Nanobody design against the PH domain of human spectrin beta chain, non-erythrocytic 1

The target was the PH domain of human spectrin beta chain, non-erythrocytic 1.

Target sequence: SAQMEGFLNRKHEWEAHNKKASSRSWHNVYCVINNQEMGFYKDAKTAASGIPYHSEVPVSLKEAVCEVALDYKKKKHVFKLRLNDGNEYLFQAKDDEEMNTWIQAISSAIS

Starting nanobody, numbered sequentially along the chain: EVQLVESGGGLVRAGGSLRLSCAASLRYSYLGIVAMGWFRQDPGKEREFVAAIDWSDGSTSYPDSVKGRFTISKDNARNAVYLQMNNLKPEDTAVYYCAVKVFNSKFGIFRRYWGQGTQVTVSS

The two are predicted to dock like this:
Amino acid sequence: SAQMEGFLNRKHEWEAHNKKASSRSWHNVYCVINNQEMGFYKDAKTAASGIPYHSEVPVSLKEAVCEVALDYKKKKHVFKLRLNDGNEYLFQAKDDEEMNTWIQAISSAIS
Amino acid sequence: EVQLVESGGGLVRAGGSLRLSCAASLRYSYLGIVAMGWFRQDPGKEREFVAAIDWSDGSTSYPDSVKGRFTISKDNARNAVYLQMNNLKPEDTAVYYCAVKVFNSKFGIFRRYWGQGTQVTVSS
């Protein structure tokens, strides 16, 4: 029943209250879009079992903003997801085609 | 990259039958069907699961509201799925949407695609 799922490289840039995230390194994360939420998992197996990545519960995409990360110049094929609670993540896809596919799917779930 | 063409909807009296069809067109050889199914939606309500069939082993799934009345089947050669709807009731009135779960082997992602929907109306 998931709308879309697969691996992305993820970087946590901002936490709530305009605070930079304490751990800001890139990690490969299995991402699942379902019911206006995005869940993060170690792999497809843990996603199927509902075992979250580092105890992270699925995040709400309601009122989120998802767009190409034009201001991030250290890597190509990067898009940004800013949640209503102030958390912000960067995601890197394998190329621009995959990136645009993810942006489209996330944007559809936001509306 | 993925298109679904639905047919078979219409108006039928309660107790009647309809057969819905849906064919999937996959543009690229690296796309593969994982499962197909049907959902339905009344205006102002959430989309309701109706039936699904696994593309590899043919296993099927139905909610209690349609079990024993609806049957899903597939034709692998045509990338098509069918929904036989028997003993139709007025509460089965809805727009029925075909859905396909596709694996993109180029990027290692799964994605669901939807048809435009076909109206089924069951009158008393």
């Amino acid at each position: 029943s998931a709308q879309m799922e697969g691996f992305l490289n993820r970087k946590h840039e901002w936490e709530a209250h305009n605070k930079k995230a304490s751990s800001r390194s890139w990690h490969n994360v299995y991402c699942v879009i379902n019911n206006q939420e995005m869940g993060f998992y170690k792999d497809a197996k843990t996603a199927a079992s509902g075992i979250p990545y580092h105890s992270e519960v699925p995040v709400s995409l309601k009122e989120a903003v998802c767009e190409v990360a034009l201001d991030y110049k250290k890597k190509k094929h990067v898009f940004k997801l800013r949640l209503n609670d102030g958390n912000e993540y960067l995601f890197q896809a394998k190329d621009d085609e995959e990136m645009n596919t993810w942006i489209q799917a996330i944007s559809s779930a936001i509306s | 990259e993925v298109q679904l063409v639905e047919s078979g909807g219409g108006l039928v009296r309660a107790g009647g039958s309809l057969r819905l069809s849906c064919a999937a067109s996959l543009r690229y050889s690296y796309l593969g069907i994982v499962a197909m199914g049907w959902f339905r939606q009344d205006p102002g309500k959430e989309r309701e699961f109706v039936a699904a069939i696994d593309w590899s082993d043919g296993s099927t799934s139905y909610p209690d509201s349609v079990k024993g009345r609806f049957t899903i089947s597939k034709d692998n050669a045509r990338n098509a799925v069918y929904l036989q709807m028997n003993n139709l009731k007025p509460e089965d009135t809805a727009v029925y949407y075909c859905a396909v779960k596709v694996f993109n082997s180029k990027f290692g992602i799964f994605r669901r695609y939807w048809g435009q929907g076909t109206q089924v109306t069951v009158s008393s």

All structures and effects on binding described here were computed, and none was measured.

The first step was Phe107Val in the binder's CDR3, after which the model predicted a loss in affinity relative to the starting design. Phe107 had rested against the target's Asp95, Glu97 and Glu98, where a loop meets a helix. The valine variant could not be placed reliably, but its short side chain probably covered less of that surface than the ring. The starting design remained the incumbent.

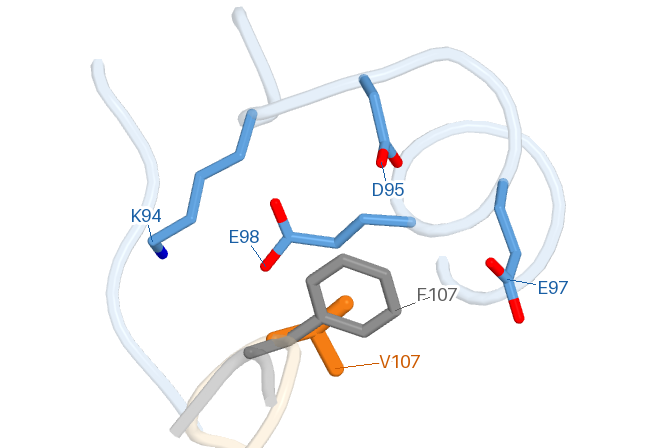
Phe107Val laid onto the earlier pose by target Lys94, Asp95, Glu97 and Glu98, with the old side chain gray, the new one orange and the target blue. In every panel, a dashed line is a polar contact in that particular model; the text goes by what most predictions agree on, which may be fewer bonds.

When Arg111Ile was introduced in CDR3, the predicted verdict for binding was improvement. The arginine had touched the target's Met4 and Thr101 and formed a hydrogen bond with Gln104, whereas isoleucine kept only the Met4 contact. A compact hydrophobic side chain may have suited the methionine better than a long, charged one, enough to outweigh the lost bond. This variant became the incumbent.

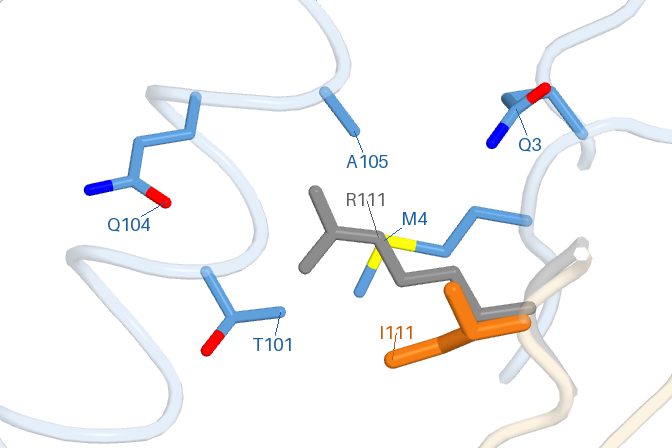
Arg111Ile with target Met4, Thr101 and Gln104.

Phe110Pro, also in CDR3, yielded a binder predicted to grip the target far less firmly than the incumbent. Phe110 had lain against Glu5 in a target strand, and their backbones had shared a hydrogen bond. No dependable pose emerged for the variant. Proline lacks an amide hydrogen and restricts the backbone, so it probably disrupted that pairing. Phenylalanine stayed.

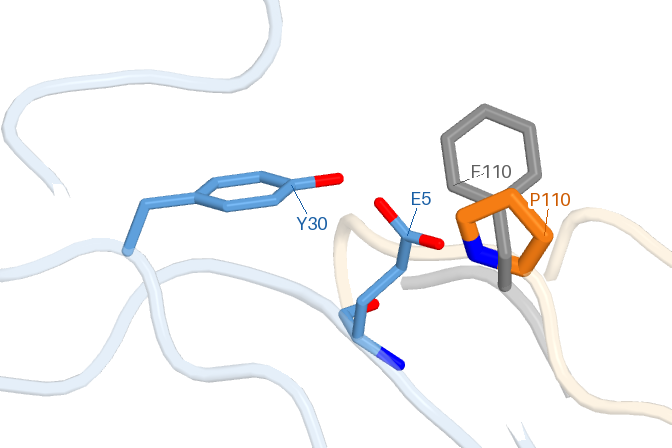
Phe110Pro laid onto the earlier pose near target Glu5 and Tyr30.

After Phe110Val, the binder showed a loss in computed affinity and was set aside. Its position on the target was uncertain. Valine can make ordinary backbone hydrogen bonds, so the likelier problem was a side chain too short to lie along the target's Glu5 as phenylalanine had.

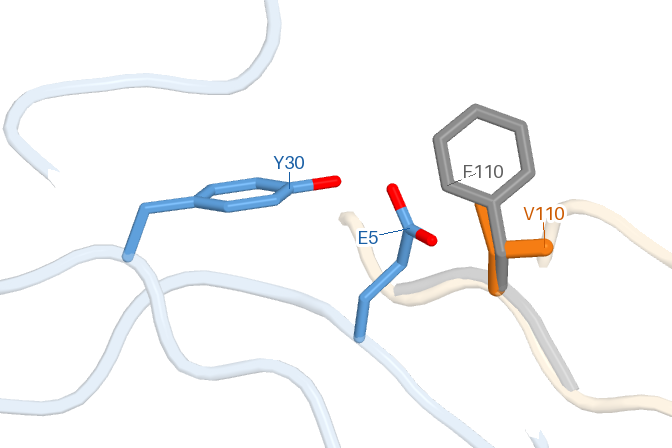
Phe110Val near target Glu5 and Tyr30.

With Lys101Glu in CDR3, the modelled verdict was severe impairment, and the change was dropped. The binder's Lys101 had made no consistent contact with the target, and the variant had no reliable pose, so contacts did not explain the result. Reversing the charge may have disturbed the loop or repelled the acidic binding site.

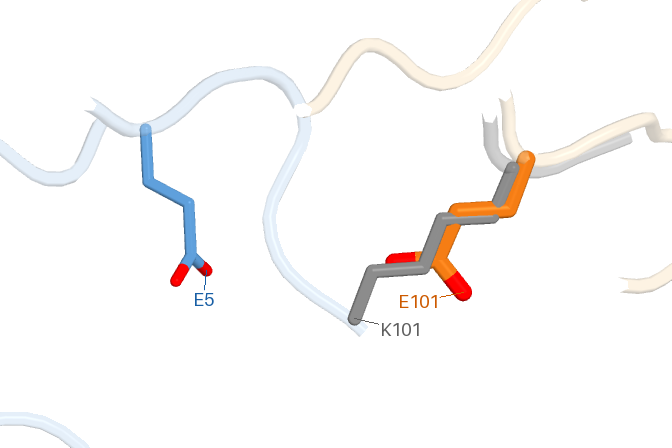
Lys101Glu with target Glu5.

Phe110Tyr gave a binder expected to hold the target about as firmly as the incumbent. Tyrosine preserved the backbone hydrogen bond and the side-chain contact with the target's Glu5. Its hydroxyl found no partner and appeared to neither help nor hinder, so the incumbent was unchanged.

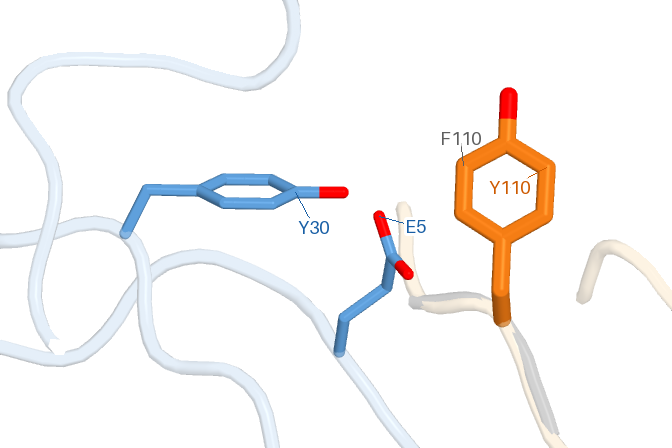
Phe110Tyr near target Glu5 and Tyr30.

After Phe107Ile, predicted affinity fell far below the incumbent's. In the incumbent, Phe107 had touched the target's Lys94, Asp95, Glu97 and Glu98 and made a hydrogen bond to Lys94 through its backbone. The isoleucine variant had no trustworthy pose and was discarded. Together with valine, it suggested that hydrophobicity alone could not replace a flat ring here.

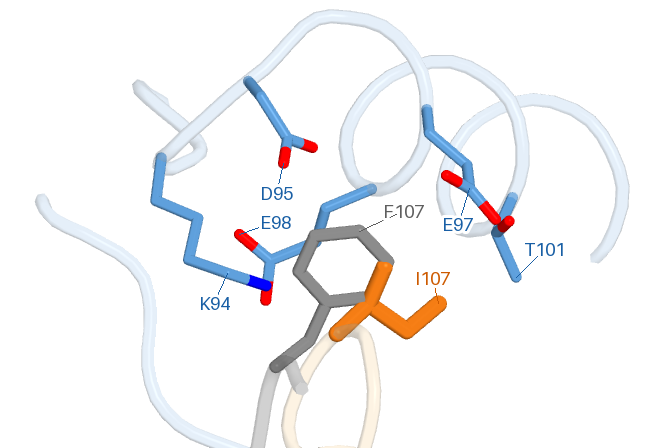
Phe107Ile with target Lys94, Asp95, Glu97, Glu98 and Thr101.

When Ile109Asp was made in CDR3, the computed verdict was a large impairment. Ile109 had nestled against the target's Met4 and Trp102, and the variant could not be positioned with confidence. Aspartate would have brought a charge to that hydrophobic patch, close to the target's Glu5 and Glu98, which plausibly accounted for the loss. Isoleucine was retained.

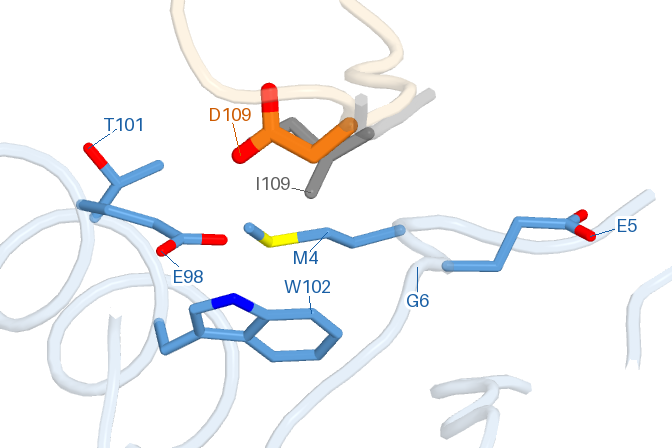
Ile109Asp laid onto the earlier pose among target Met4, Glu5, Glu98 and Trp102.

Phe110Trp yielded a binder whose modelled grip was weaker than the incumbent's, and it was not kept. Tryptophan maintained the backbone bond and side-chain contact with the target's Glu5, and the binder's Arg112 even gained a hydrogen bond to the backbone of target Ala2. The contacts therefore did not account for the loss, though the larger ring may have fitted awkwardly.

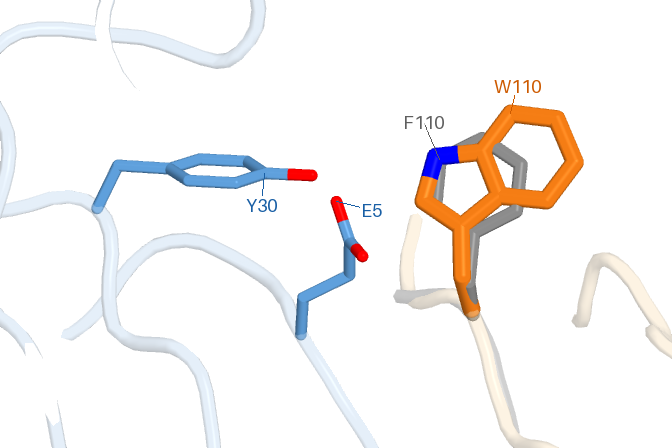
Phe110Trp near target Glu5 and Tyr30.

After Phe110Lys, the binder showed a predicted gain in affinity. Lysine kept the same backbone bond and side-chain contact with the target's Glu5, while the binder's Phe107 stopped leaning on target Lys94. No salt bridge appeared, so the contacts offered no direct explanation. Lysine's long chain may have stood in for the ring while adding a favorable charge near the glutamate. The new incumbent carried Phe110Lys/Arg111Ile.

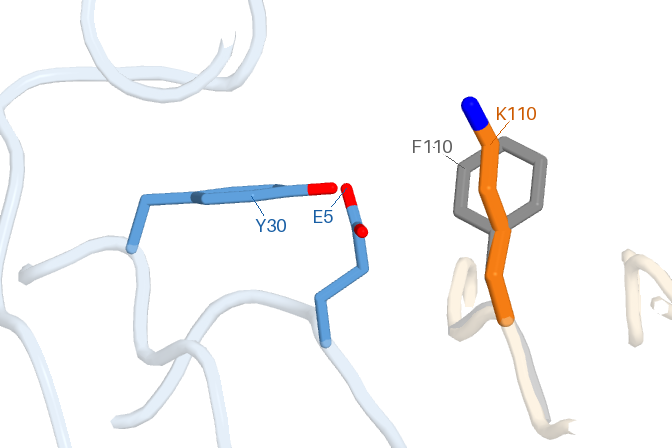
Phe110Lys near target Glu5 and Tyr30.

With Lys106His in CDR3, the verdict for predicted binding was impairment. Lys106 had formed a salt bridge with Glu97 on the target's helix, whereas histidine only grazed target Lys94. Histidine is shorter and mostly uncharged at neutral pH, and the missing ion pair was the likely cost. Lysine stayed.

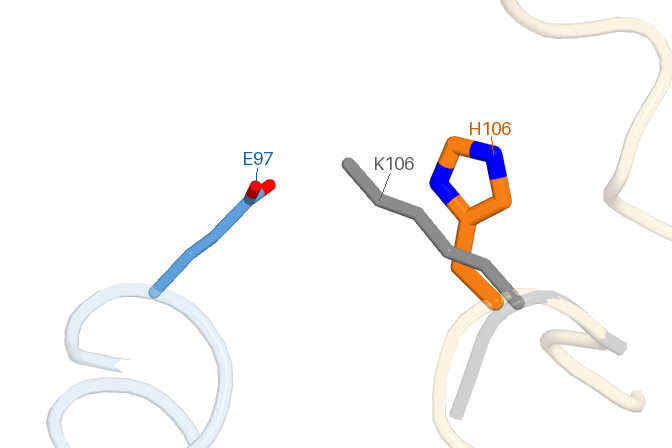
Lys106His with target Glu97.

Gly108Asp, in CDR3, produced a binder computed to grip about as firmly as the incumbent. The glycine had brushed the target's Glu5 and Gly6, and aspartate brushed only Gly6. With so little contact, this position seemed to tolerate a negative charge that its neighbor at 109 had not. The change was not carried forward.

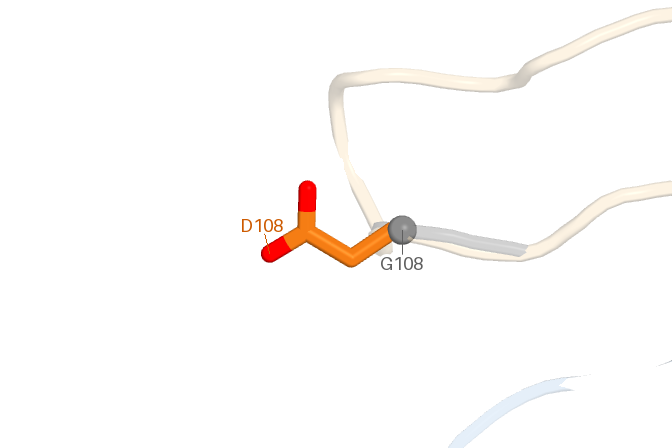
Gly108Asp, with no target residue close enough to be drawn.

After Ile111Trp, the model predicted a large loss in affinity. Ile111 had sat against the target's Met4, and the tryptophan variant had no credible pose. The flexible arginine had been accommodated here and the compact isoleucine had done better, so a broad, rigid ring was probably too bulky. Isoleucine remained.

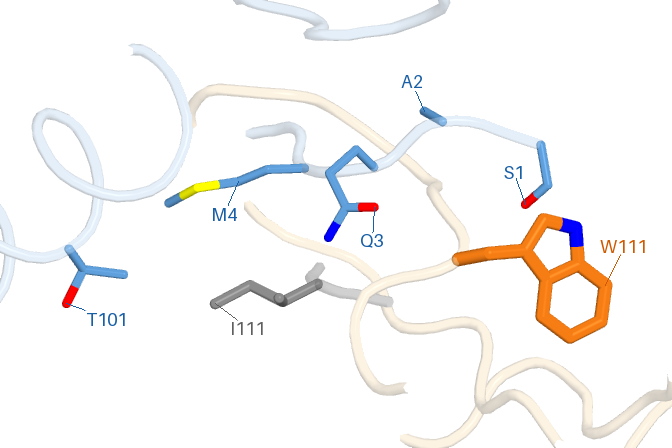
Ile111Trp laid onto the earlier pose near target Gln3, Met4 and Thr101.

When Phe107Tyr was introduced, the predicted verdict was a large improvement. Tyrosine kept the backbone hydrogen bond to the target's Lys94 and the contacts with Asp95, Glu97 and Glu98. It also settled against Lys94 and added hydrogen bonds to Asp95 and Glu97. The ring apparently preserved the fit while the hydroxyl gave this acidic patch a donor. The incumbent became Phe107Tyr/Phe110Lys/Arg111Ile.

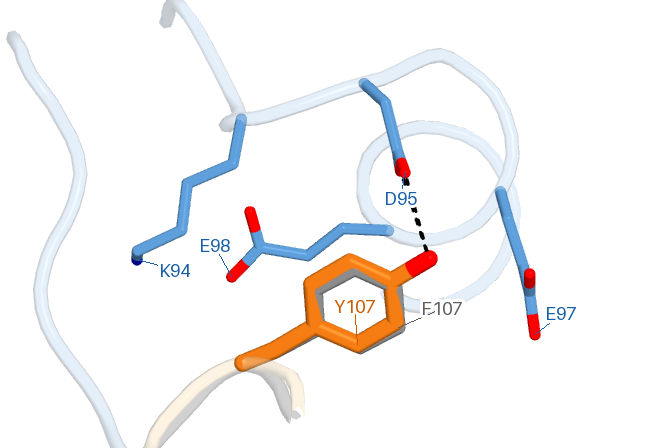
Phe107Tyr with target Lys94, Asp95, Glu97 and Glu98.

Tyr30Arg, in the binder's CDR1, left the modelled grip about as firm as the incumbent's. The tyrosine had only skimmed the target's Glu97. Arginine formed a salt bridge with it, and the binder's Lys101 gained a hydrogen bond to target Ser1. These additions may have counted for little because Glu97 was already engaged by the binder's Lys106 and Tyr107. The change was not adopted.

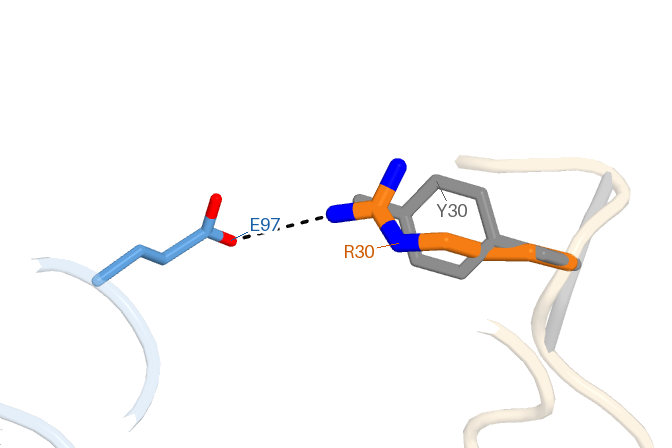
Binder change Tyr30Arg with target Glu97.

After Arg112Tyr in CDR3, computed affinity dropped far below the incumbent's. Arg112 had lain along the target's Ser1 and Gln3, hydrogen bonding to the Ser1 backbone and, through its own backbone, to Gln3. Tyrosine touched Ala2 and Gln3 and kept the backbone-to-backbone pairing with Gln3, but lost the other hydrogen bonds. Renewed contact between the binder's Ile109 and target Trp102 did not compensate. Arginine's reach and hydrogen-bond donors appeared to matter, and it stayed.

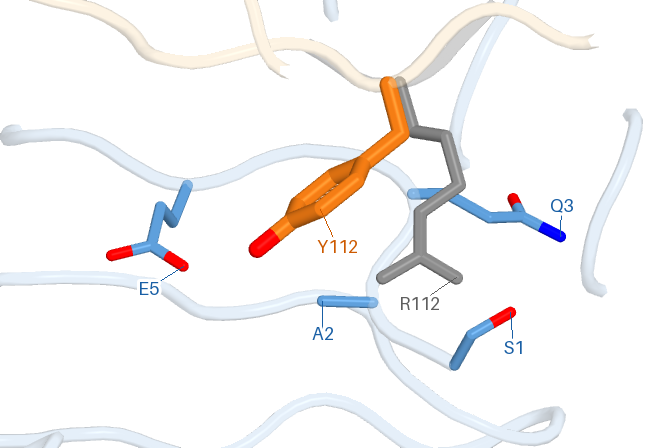
Arg112Tyr with target Ser1, Ala2, Gln3 and Glu5.

With Tyr107Asn, the predicted verdict was a large impairment. Asparagine made only glancing contact with the target's Lys94 and Glu98, giving up the tyrosine's close fit and hydrogen bonds. The binder's Ile109 gained contacts with target Met4, Glu98 and Trp102, while its Arg112 no longer rested on Gln3. A small polar side chain seemed unable to do the ring's work, and tyrosine was kept.

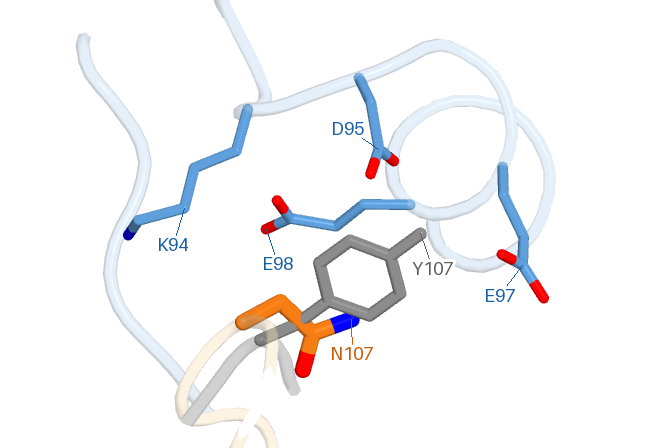
Tyr107Asn with target Lys94, Asp95, Glu97 and Glu98.

The best design overall was Phe107Tyr/Phe110Lys/Arg111Ile. It was predicted to bind far better than the starting nanobody, and its interface was modelled with confidence.

Final sequence: EVQLVESGGGLVRAGGSLRLSCAASLRYSYLGIVAMGWFRQDPGKEREFVAAIDWSDGSTSYPDSVKGRFTISKDNARNAVYLQMNNLKPEDTAVYYCAVKVFNSKYGIKIRYWGQGTQVTVSS

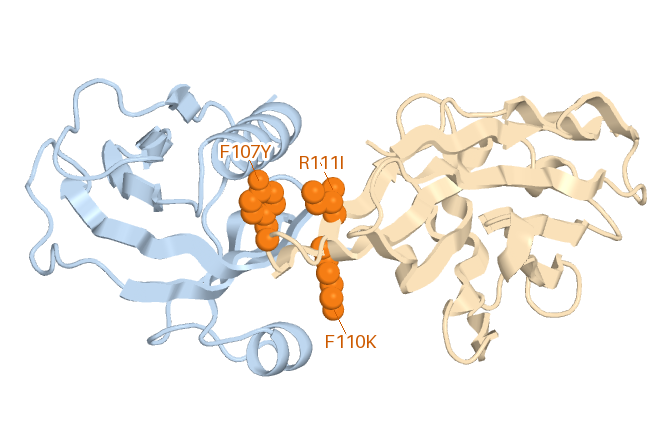
The whole final complex, with the target pale blue, the binder pale orange and the side chains that differ from the start as orange spheres.

The predictions favored a binder whose CDR3 engaged both the target's acidic patch at Asp95, Glu97 and Glu98 and its N-terminal stretch from Ser1 to Glu5. At the acidic patch, they favored tyrosine at binder position 107, supplying a ring and a hydrogen-bond donor, and lysine at 106 to pair with Glu97. Along the N-terminal stretch, they favored backbone pairing from binder positions 110 and 112 to target Glu5 and Gln3. Lysine did best at 110, with phenylalanine and tyrosine next. Position 111 called for a compact hydrophobic side chain against target Met4, and 112 for arginine reaching target Ser1. The binder's framework Trp114 also formed a hydrogen bond with target Gln3 in the final model.

The predictions argued against branched aliphatic or small polar residues at binder position 107, histidine at 106, proline or valine at 110, tryptophan at 110 or 111, and tyrosine at 112. They also disfavored acidic residues in place of the binder's Lys101 and Ile109, even though neither made steady contact in the final model. Negative charge was tolerated at the peripheral position 108, and an extra salt bridge to target Glu97 from CDR1 brought no predicted gain.